Nanobody design against a Microbacteriaceae DNA methylase

The target is a DNA methylase from Microbacteriaceae, possibly a single domain of it.

Target sequence: MASVTHASDLGIDLVEGKPQQLYRWFLASLLFGRPIQQEIAVKTYHALIDHGLTSPKHFAEHSHEGLRAILDEGGYGRFDHQMTDAMHEAMATIDREYGSVSHLVSSAADRAEVQRRLEALTGVGPKVVEIFLRDVPAELLP

Starting nanobody, numbered sequentially along the chain: QVQLQESGGGLVQAGGSLRLSCAASGSISSSNPMGWYRQAPGKQREFVAISYATFIDYAGSVKGRFTISRDNAKNTVYLQMNSLEPEDTAVYYCNVYRGGRDYWGQGTQVTVSA

Here is the predicted structure of the unmutated complex.
Amino acid sequence: MASVTHASDLGIDLVEGKPQQLYRWFLASLLFGRPIQQEIAVKTYHALIDHGLTSPKHFAEHSHEGLRAILDEGGYGRFDHQMTDAMHEAMATIDREYGSVSHLVSSAADRAEVQRRLEALTGVGPKVVEIFLRDVPAELLP
Amino acid sequence: QVQLQESGGGLVQAGGSLRLSCAASGSISSSNPMGWYRQAPGKQREFVAISYATFIDYAGSVKGRFTISRDNAKNTVYLQMNSLEPEDTAVYYCNVYRGGRDYWGQGTQVTVSA
């Protein structure tokens, strides 16, 4: 029985630092960092990927109501409006300022800067950052 | 487009065990969440267990007594139910989440007698 969710539990392989894999783990970390049941977080993560939200840039292609409906499919219910707003804003910031989660990490001067960049994103607090960085290989951190 | 067939339900005395099986037809992979839910008469359907890739989770009421497992080659999920209690009496439903939708089996009755 797994008590702590890791990237590999979701089929995410971070070893080579591929941009798509780092994005997937960041997306999962957003969901697992929220006060929701883990079964809901997993279904919501899968729903987002299945609907083509496979990079920060793709969020701009969805209306707020479109994204909210996907969150509702996963069972995210009560907080779907707040999460929708936070996700749109955070992903827009990543896309505009860094291009990718991979670049956000790799272009930072040190680990403290990675943490500051992540925590500056809308809806990203210390818990989300803790979950995300826990599984990022040390080789990929500055 | 996904069809689910549960089996293994039945009547068992308290303290006993049952093993449920659910075979899925169609294209399902380890990246499709599969799991078990249950519904007692007059109650809402409740989560029991989920498997997604190597992720596994349980409802608190069954943790330590129930074990979910999965054979991806056979598109089959199992629920081993040990130390059964009368409160476990319910219809147990297999679930697959795929293509934005939940697919459900017809359910299998589990009845635990005192």

All structures and binding changes here are predicted by a computational model, not measured.

The first mutant carries D102Q in CDR3 and is predicted to bind far worse than the starting design, which serves as the reference. The nanobody's Asp102 forms a salt bridge with Lys43 of the target. Glutamine can still form hydrogen bonds but has no charge, and the mutant cannot be placed on the target with confidence. The likely cause is the loss of a negative partner for the lysine.

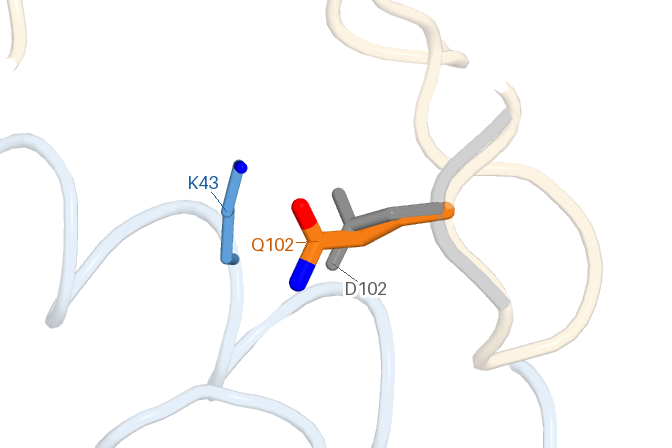
D102Q is laid onto the reference pose beside target Lys43, with the old side chain in gray, the new one in orange and target residues in blue. Only one of the repeated predictions is pictured each time, with dashes for its possible hydrogen bonds; the discussion ignores those that don't recur across predictions.

With S31M in CDR1, the modelled interaction gets much stronger. The backbone of Ser31 forms a hydrogen bond to target His46, whereas Met31 only grazes Leu10, Gly11 and His46. Elsewhere, the nanobody's Tyr37 loses its hydrogen bond to target Lys43, and its Asp57 ends up near the similarly charged target Glu39. These contacts do not explain the gain. The S31M mutant becomes the reference.

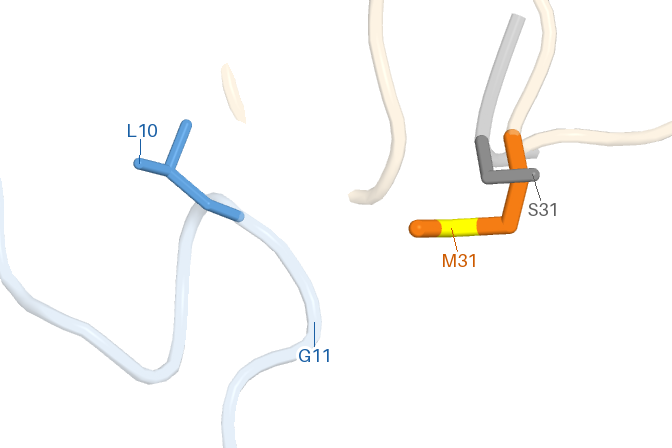
S31M is shown with target Leu10 and Gly11.

Y52L, in CDR2, is predicted to be highly deleterious. In the reference, Tyr52 lies against target Leu10, Val42, Tyr45 and His46, and also forms a hydrogen bond to His46. Leucine remains hydrophobic but is shorter and has neither the ring nor the hydroxyl. No reliable pose emerges, which suggests that this patch needs the reach and broad face of the tyrosine.

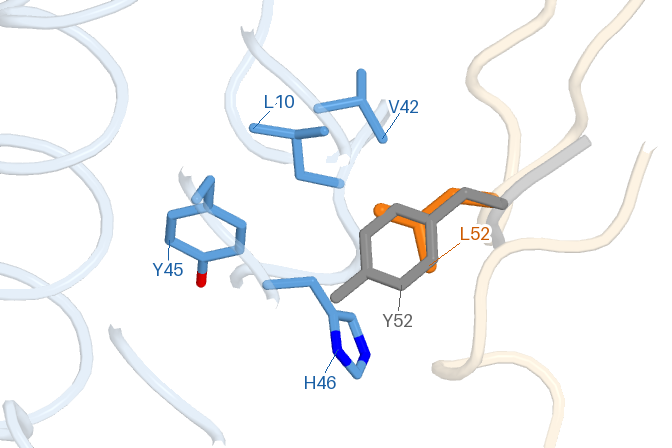
Y52L is shown with target Leu10, Val42, Tyr45 and His46.

Combining Y52L with F55Y also gives a mutant predicted to bind far worse than the reference. The nanobody's Phe55 rests against target Thr5, Asp9, Gln38 and Val42, and its main chain is hydrogen bonded to that of Asp9. Tyrosine adds a hydroxyl to this ring, while Leu52 removes the neighbouring ring, and the binding mode becomes uncertain. Because Y52L is already damaging alone, the pair says little about F55Y.

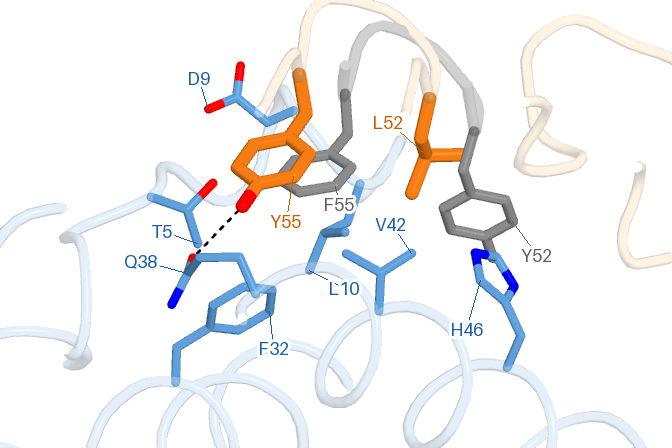
Y52L and F55Y are shown with target Thr5, Asp9, Leu10, Phe32, Gln38, Val42 and His46.

The next mutant pairs N32L in CDR1 with Y97I in CDR3, and the modelled interaction gets much weaker. Asn32 makes only glancing contact with target His46. Tyr97 is more involved, covering Lys43, His46 and Ala47 on a target helix and forming a hydrogen bond to Glu73. The mutant has no dependable pose. Exchanging a flat ring for branched isoleucine is the more obvious suspect, but the two substitutions cannot be separated.

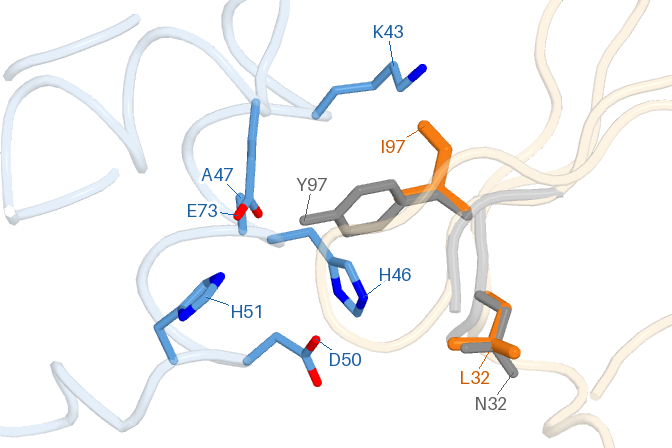
N32L and Y97I are laid onto the reference pose near target Lys43, His46, Ala47 and Glu73.

F55I together with Y97D is predicted to be severely damaging. This mutant gives up two aromatic rings, the one beside target Asp9, Gln38 and Val42 and the one over Lys43, His46 and Ala47, and its position on the target is unresolved. Isoleucine offers less surface than phenylalanine, and aspartate would put a negative charge near target Glu73. Either could account for the result.

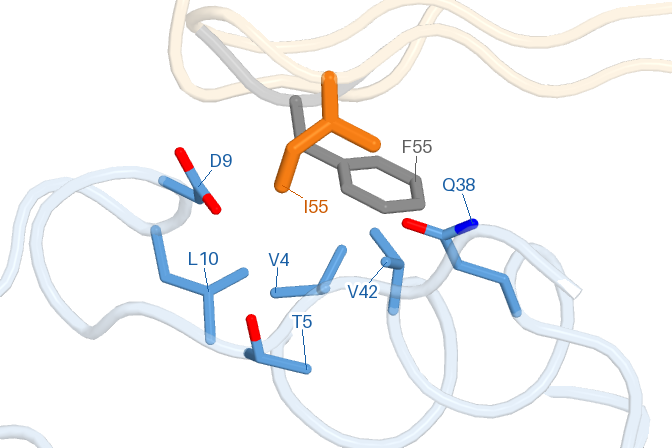
F55I is shown with target Thr5, Asp9, Leu10, Gln38 and Val42.

When Y52L is joined by G99D in CDR3, predicted binding again falls far below the reference. Gly99 sits at the edge of the interface, just brushing target Asp50, so an aspartate here could meet charge repulsion. There is no trustworthy pose in which to check this, and the loss of the Tyr52 ring is enough to explain the outcome.

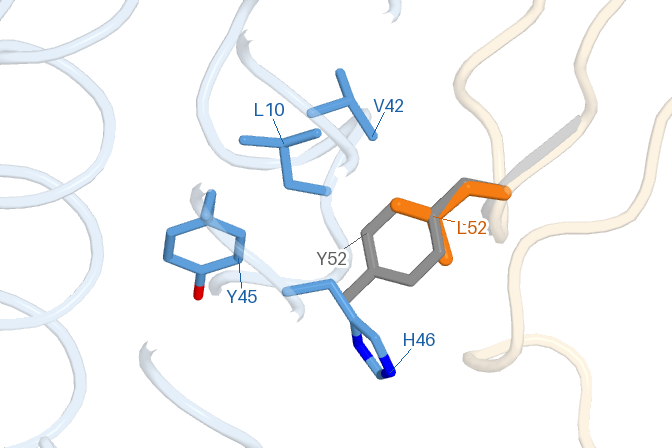
Y52L is laid onto the reference pose with target Leu10, Val42, Tyr45 and His46.

F55Y on its own is predicted to be strongly deleterious. The only difference from the reference is a hydroxyl at the tip of the ring that meets target Thr5, Asp9, Gln38 and Val42, yet the complex is no longer modelled with confidence. A reasonable inference is that the site fits phenylalanine closely, with little room for extra length or for a polar group that would need a hydrogen bond partner.

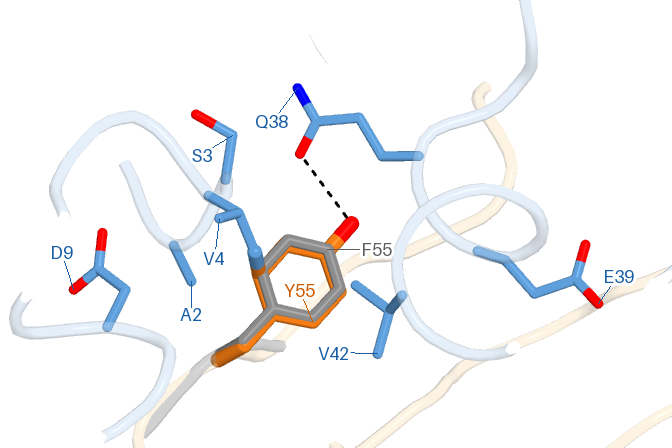
F55Y is shown with target Val4, Asp9, Gln38, Glu39 and Val42.

A mutant with F55W and G99N is predicted to bind much worse. Tryptophan brings a larger ring system to the Phe55 site, and asparagine takes away the backbone freedom of Gly99 near target Asp50. No convincing pose is found. The outcome agrees with a tight fit around Phe55, although G99N may contribute. The reference still carries only S31M.

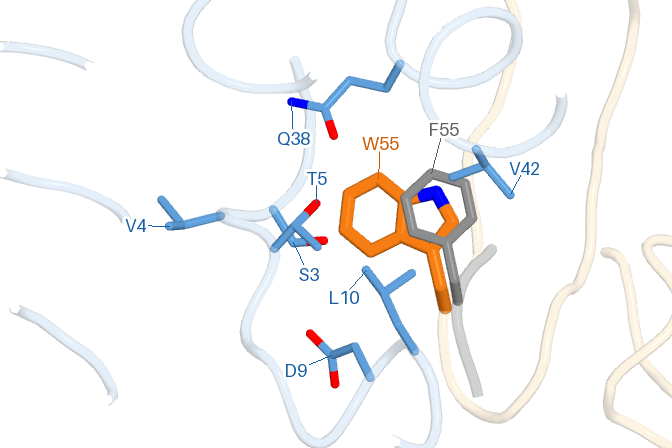
F55W is shown with target Thr5, Asp9, Leu10, Gln38 and Val42.

A53V, in CDR2, is predicted to be beneficial. Ala53 contacts only target Leu10, while Val53 reaches both Leu10 and Asp9. The two added methyl groups probably fill space against this stretch of the target and extend the hydrophobic contact next to the nanobody's Tyr52. The substitution is kept, so the reference now has S31M and A53V.

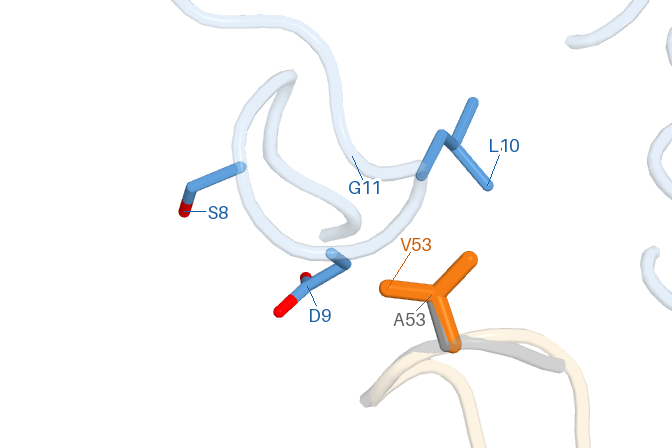
A53V is shown with target Ser8, Asp9, Leu10 and Gly11.

With V53D and D57I together, the modelled interaction gets far weaker. Replacing Asp57 removes a negative charge close to target Glu39, which might be expected to help. However, Asp53 introduces one where valine lay against the acidic Asp9 and the nonpolar Leu10 of the target. The mutant cannot be placed reliably. V53D is the likelier cause on chemical grounds, and the effect of D57I alone is unknown.

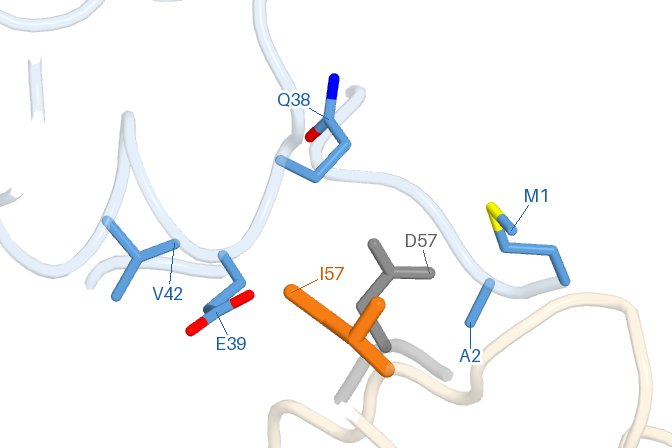
D57I is shown with target Gln38, Glu39 and Val42.

The double mutant T54R and Y97F is predicted to bind better than the reference. Thr54 has a main-chain hydrogen bond with target Asp9 and a second hydrogen bond to the same residue. Arg54 keeps the main-chain bond, lies against Asp9 and gains a hydrogen bond to the backbone of Ser8. Its positive charge may also suit the acidic neighbour, although no salt bridge is seen. Phe97 gives up the tyrosine's hydrogen bond to target Glu73 but contacts that residue along with Lys43, His46 and Ala47, so the hydroxyl appears dispensable in this setting. Elsewhere, the nanobody's Tyr37 regains its hydrogen bond to Lys43, and the backbone of its Gly100 loses one to target Asp50. Neither substitution can be credited alone, and both pass into the reference.

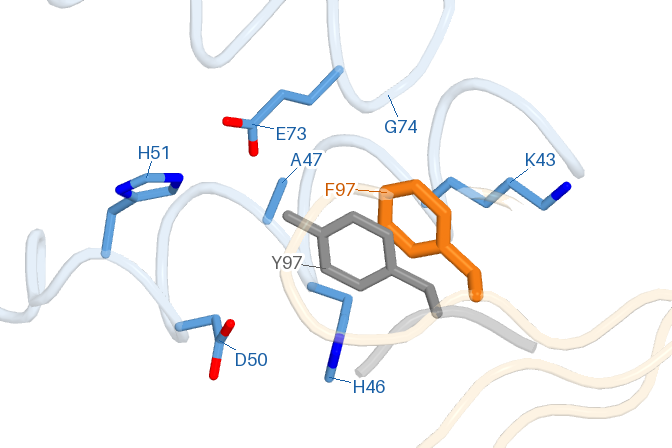
Y97F is shown with target Lys43, His46, Ala47 and Glu73.

P33G, in CDR1, is predicted to be very damaging. Pro33 sits against target Val42 and His46, and its ring also restrains the nanobody's backbone. Glycine provides neither the contact surface nor the stiffness, and the mutant has no well-defined pose. Lost packing and a looser loop are both plausible explanations.

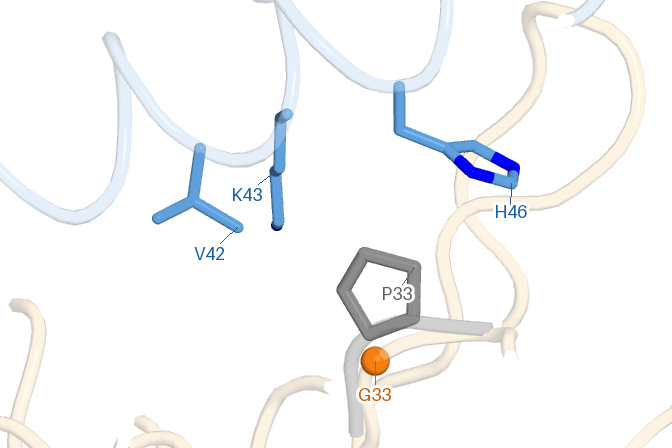
P33G is laid onto the reference pose with target Val42, Lys43 and His46.

Making I50N and R54Y in CDR2 greatly weakens the modelled interaction. Ile50 contacts target Glu39 and Lys43, whose side chains have nonpolar stems that a small polar asparagine would probably cover poorly. Tyr54 removes the positive charge beside Asp9 and may be unable to reproduce the arginine's hydrogen bond to Ser8. The pose is uncertain, and the loss cannot be assigned to either position.

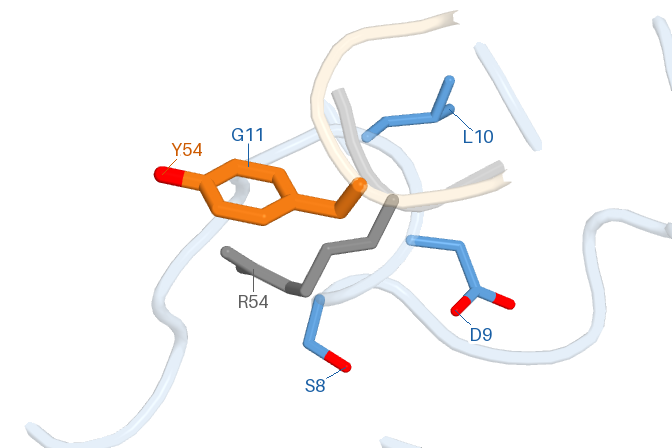
R54Y is shown with target Ser8, Asp9, Leu10 and Gly11.

Y52L, now made in the reference that includes Val53, Arg54 and Phe97, is predicted to bind far worse. This time there is a pose to compare. Tyr52 spans target Leu10, Val42, Tyr45 and His46, whereas Leu52 retains only Val42. Other contacts appear, with the nanobody's Tyr37 meeting target Glu39, Val53 meeting Gly11 and Arg54 forming a hydrogen bond to Ser8, but they do not compensate. This supports the idea that the tyrosine matters because it bridges several target residues at once.

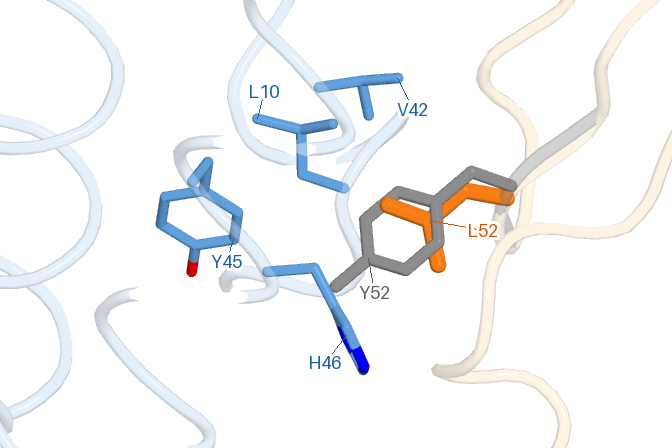
Y52L is shown in the updated background with target Leu10, Val42, Tyr45 and His46.

D102Y is predicted to be highly deleterious. It replaces the aspartate that pairs with target Lys43 by a bulky, uncharged ring, and no credible pose remains. Glutamine and tyrosine differ greatly in shape yet have the same outcome here, which points to the missing charge as the common cause.

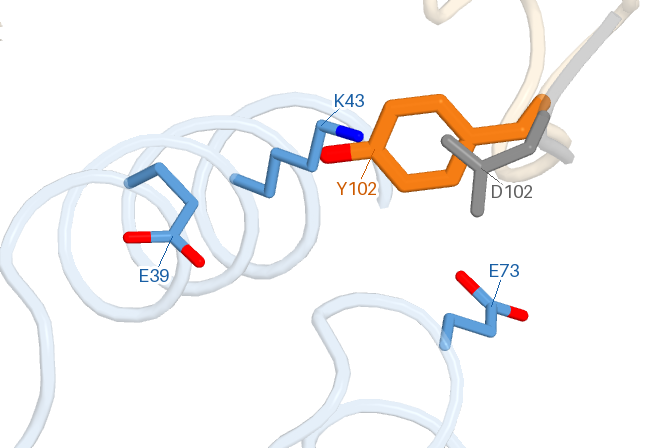
D102Y is laid onto the reference pose with target Glu39, Lys43 and Glu73.

The best design overall carries S31M, A53V, T54R and Y97F. It is predicted to bind far better than the starting nanobody, and its interface is modelled with moderate confidence.

Final sequence: QVQLQESGGGLVQAGGSLRLSCAASGSISSMNPMGWYRQAPGKQREFVAISYVRFIDYAGSVKGRFTISRDNAKNTVYLQMNSLEPEDTAVYYCNVFRGGRDYWGQGTQVTVSA

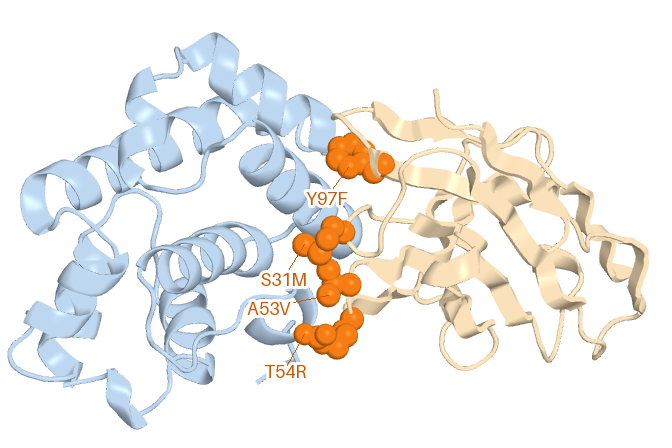
The whole final complex is shown with the target in pale blue, the nanobody in pale orange and the side chains that differ from the start as orange spheres.

Against this target, the predictions favor a binder that covers the surface around Asp9, Leu10, Val42 and His46 with closely fitting rings and nonpolar side chains. On the nanobody, that means tyrosine at 52, phenylalanine at 55, proline at 33 and a small hydrophobic residue at 53, where valine is preferred to alanine. The main chains of residues 54 and 55 form hydrogen bonds with target Asp9. Target Lys43 is the polar anchor and calls for a negative charge at nanobody position 102, supported by hydrogen bonds from Tyr37 and Asn95, while Phe47 and Ile50 lie against target Glu39. Arginine at 54 and phenylalanine at 97 are favored as a pair, and methionine at 31 is favored for reasons the contacts leave unclear.

The predictions argue most directly against removing the charge at 102, shrinking Tyr52 to leucine, adding a hydroxyl to Phe55 and replacing Pro33 with glycine. On the weaker evidence of double mutants, they also disfavor isoleucine or tryptophan at 55, a nonaromatic residue at 97, an acidic residue at 53 and a small polar residue at 50.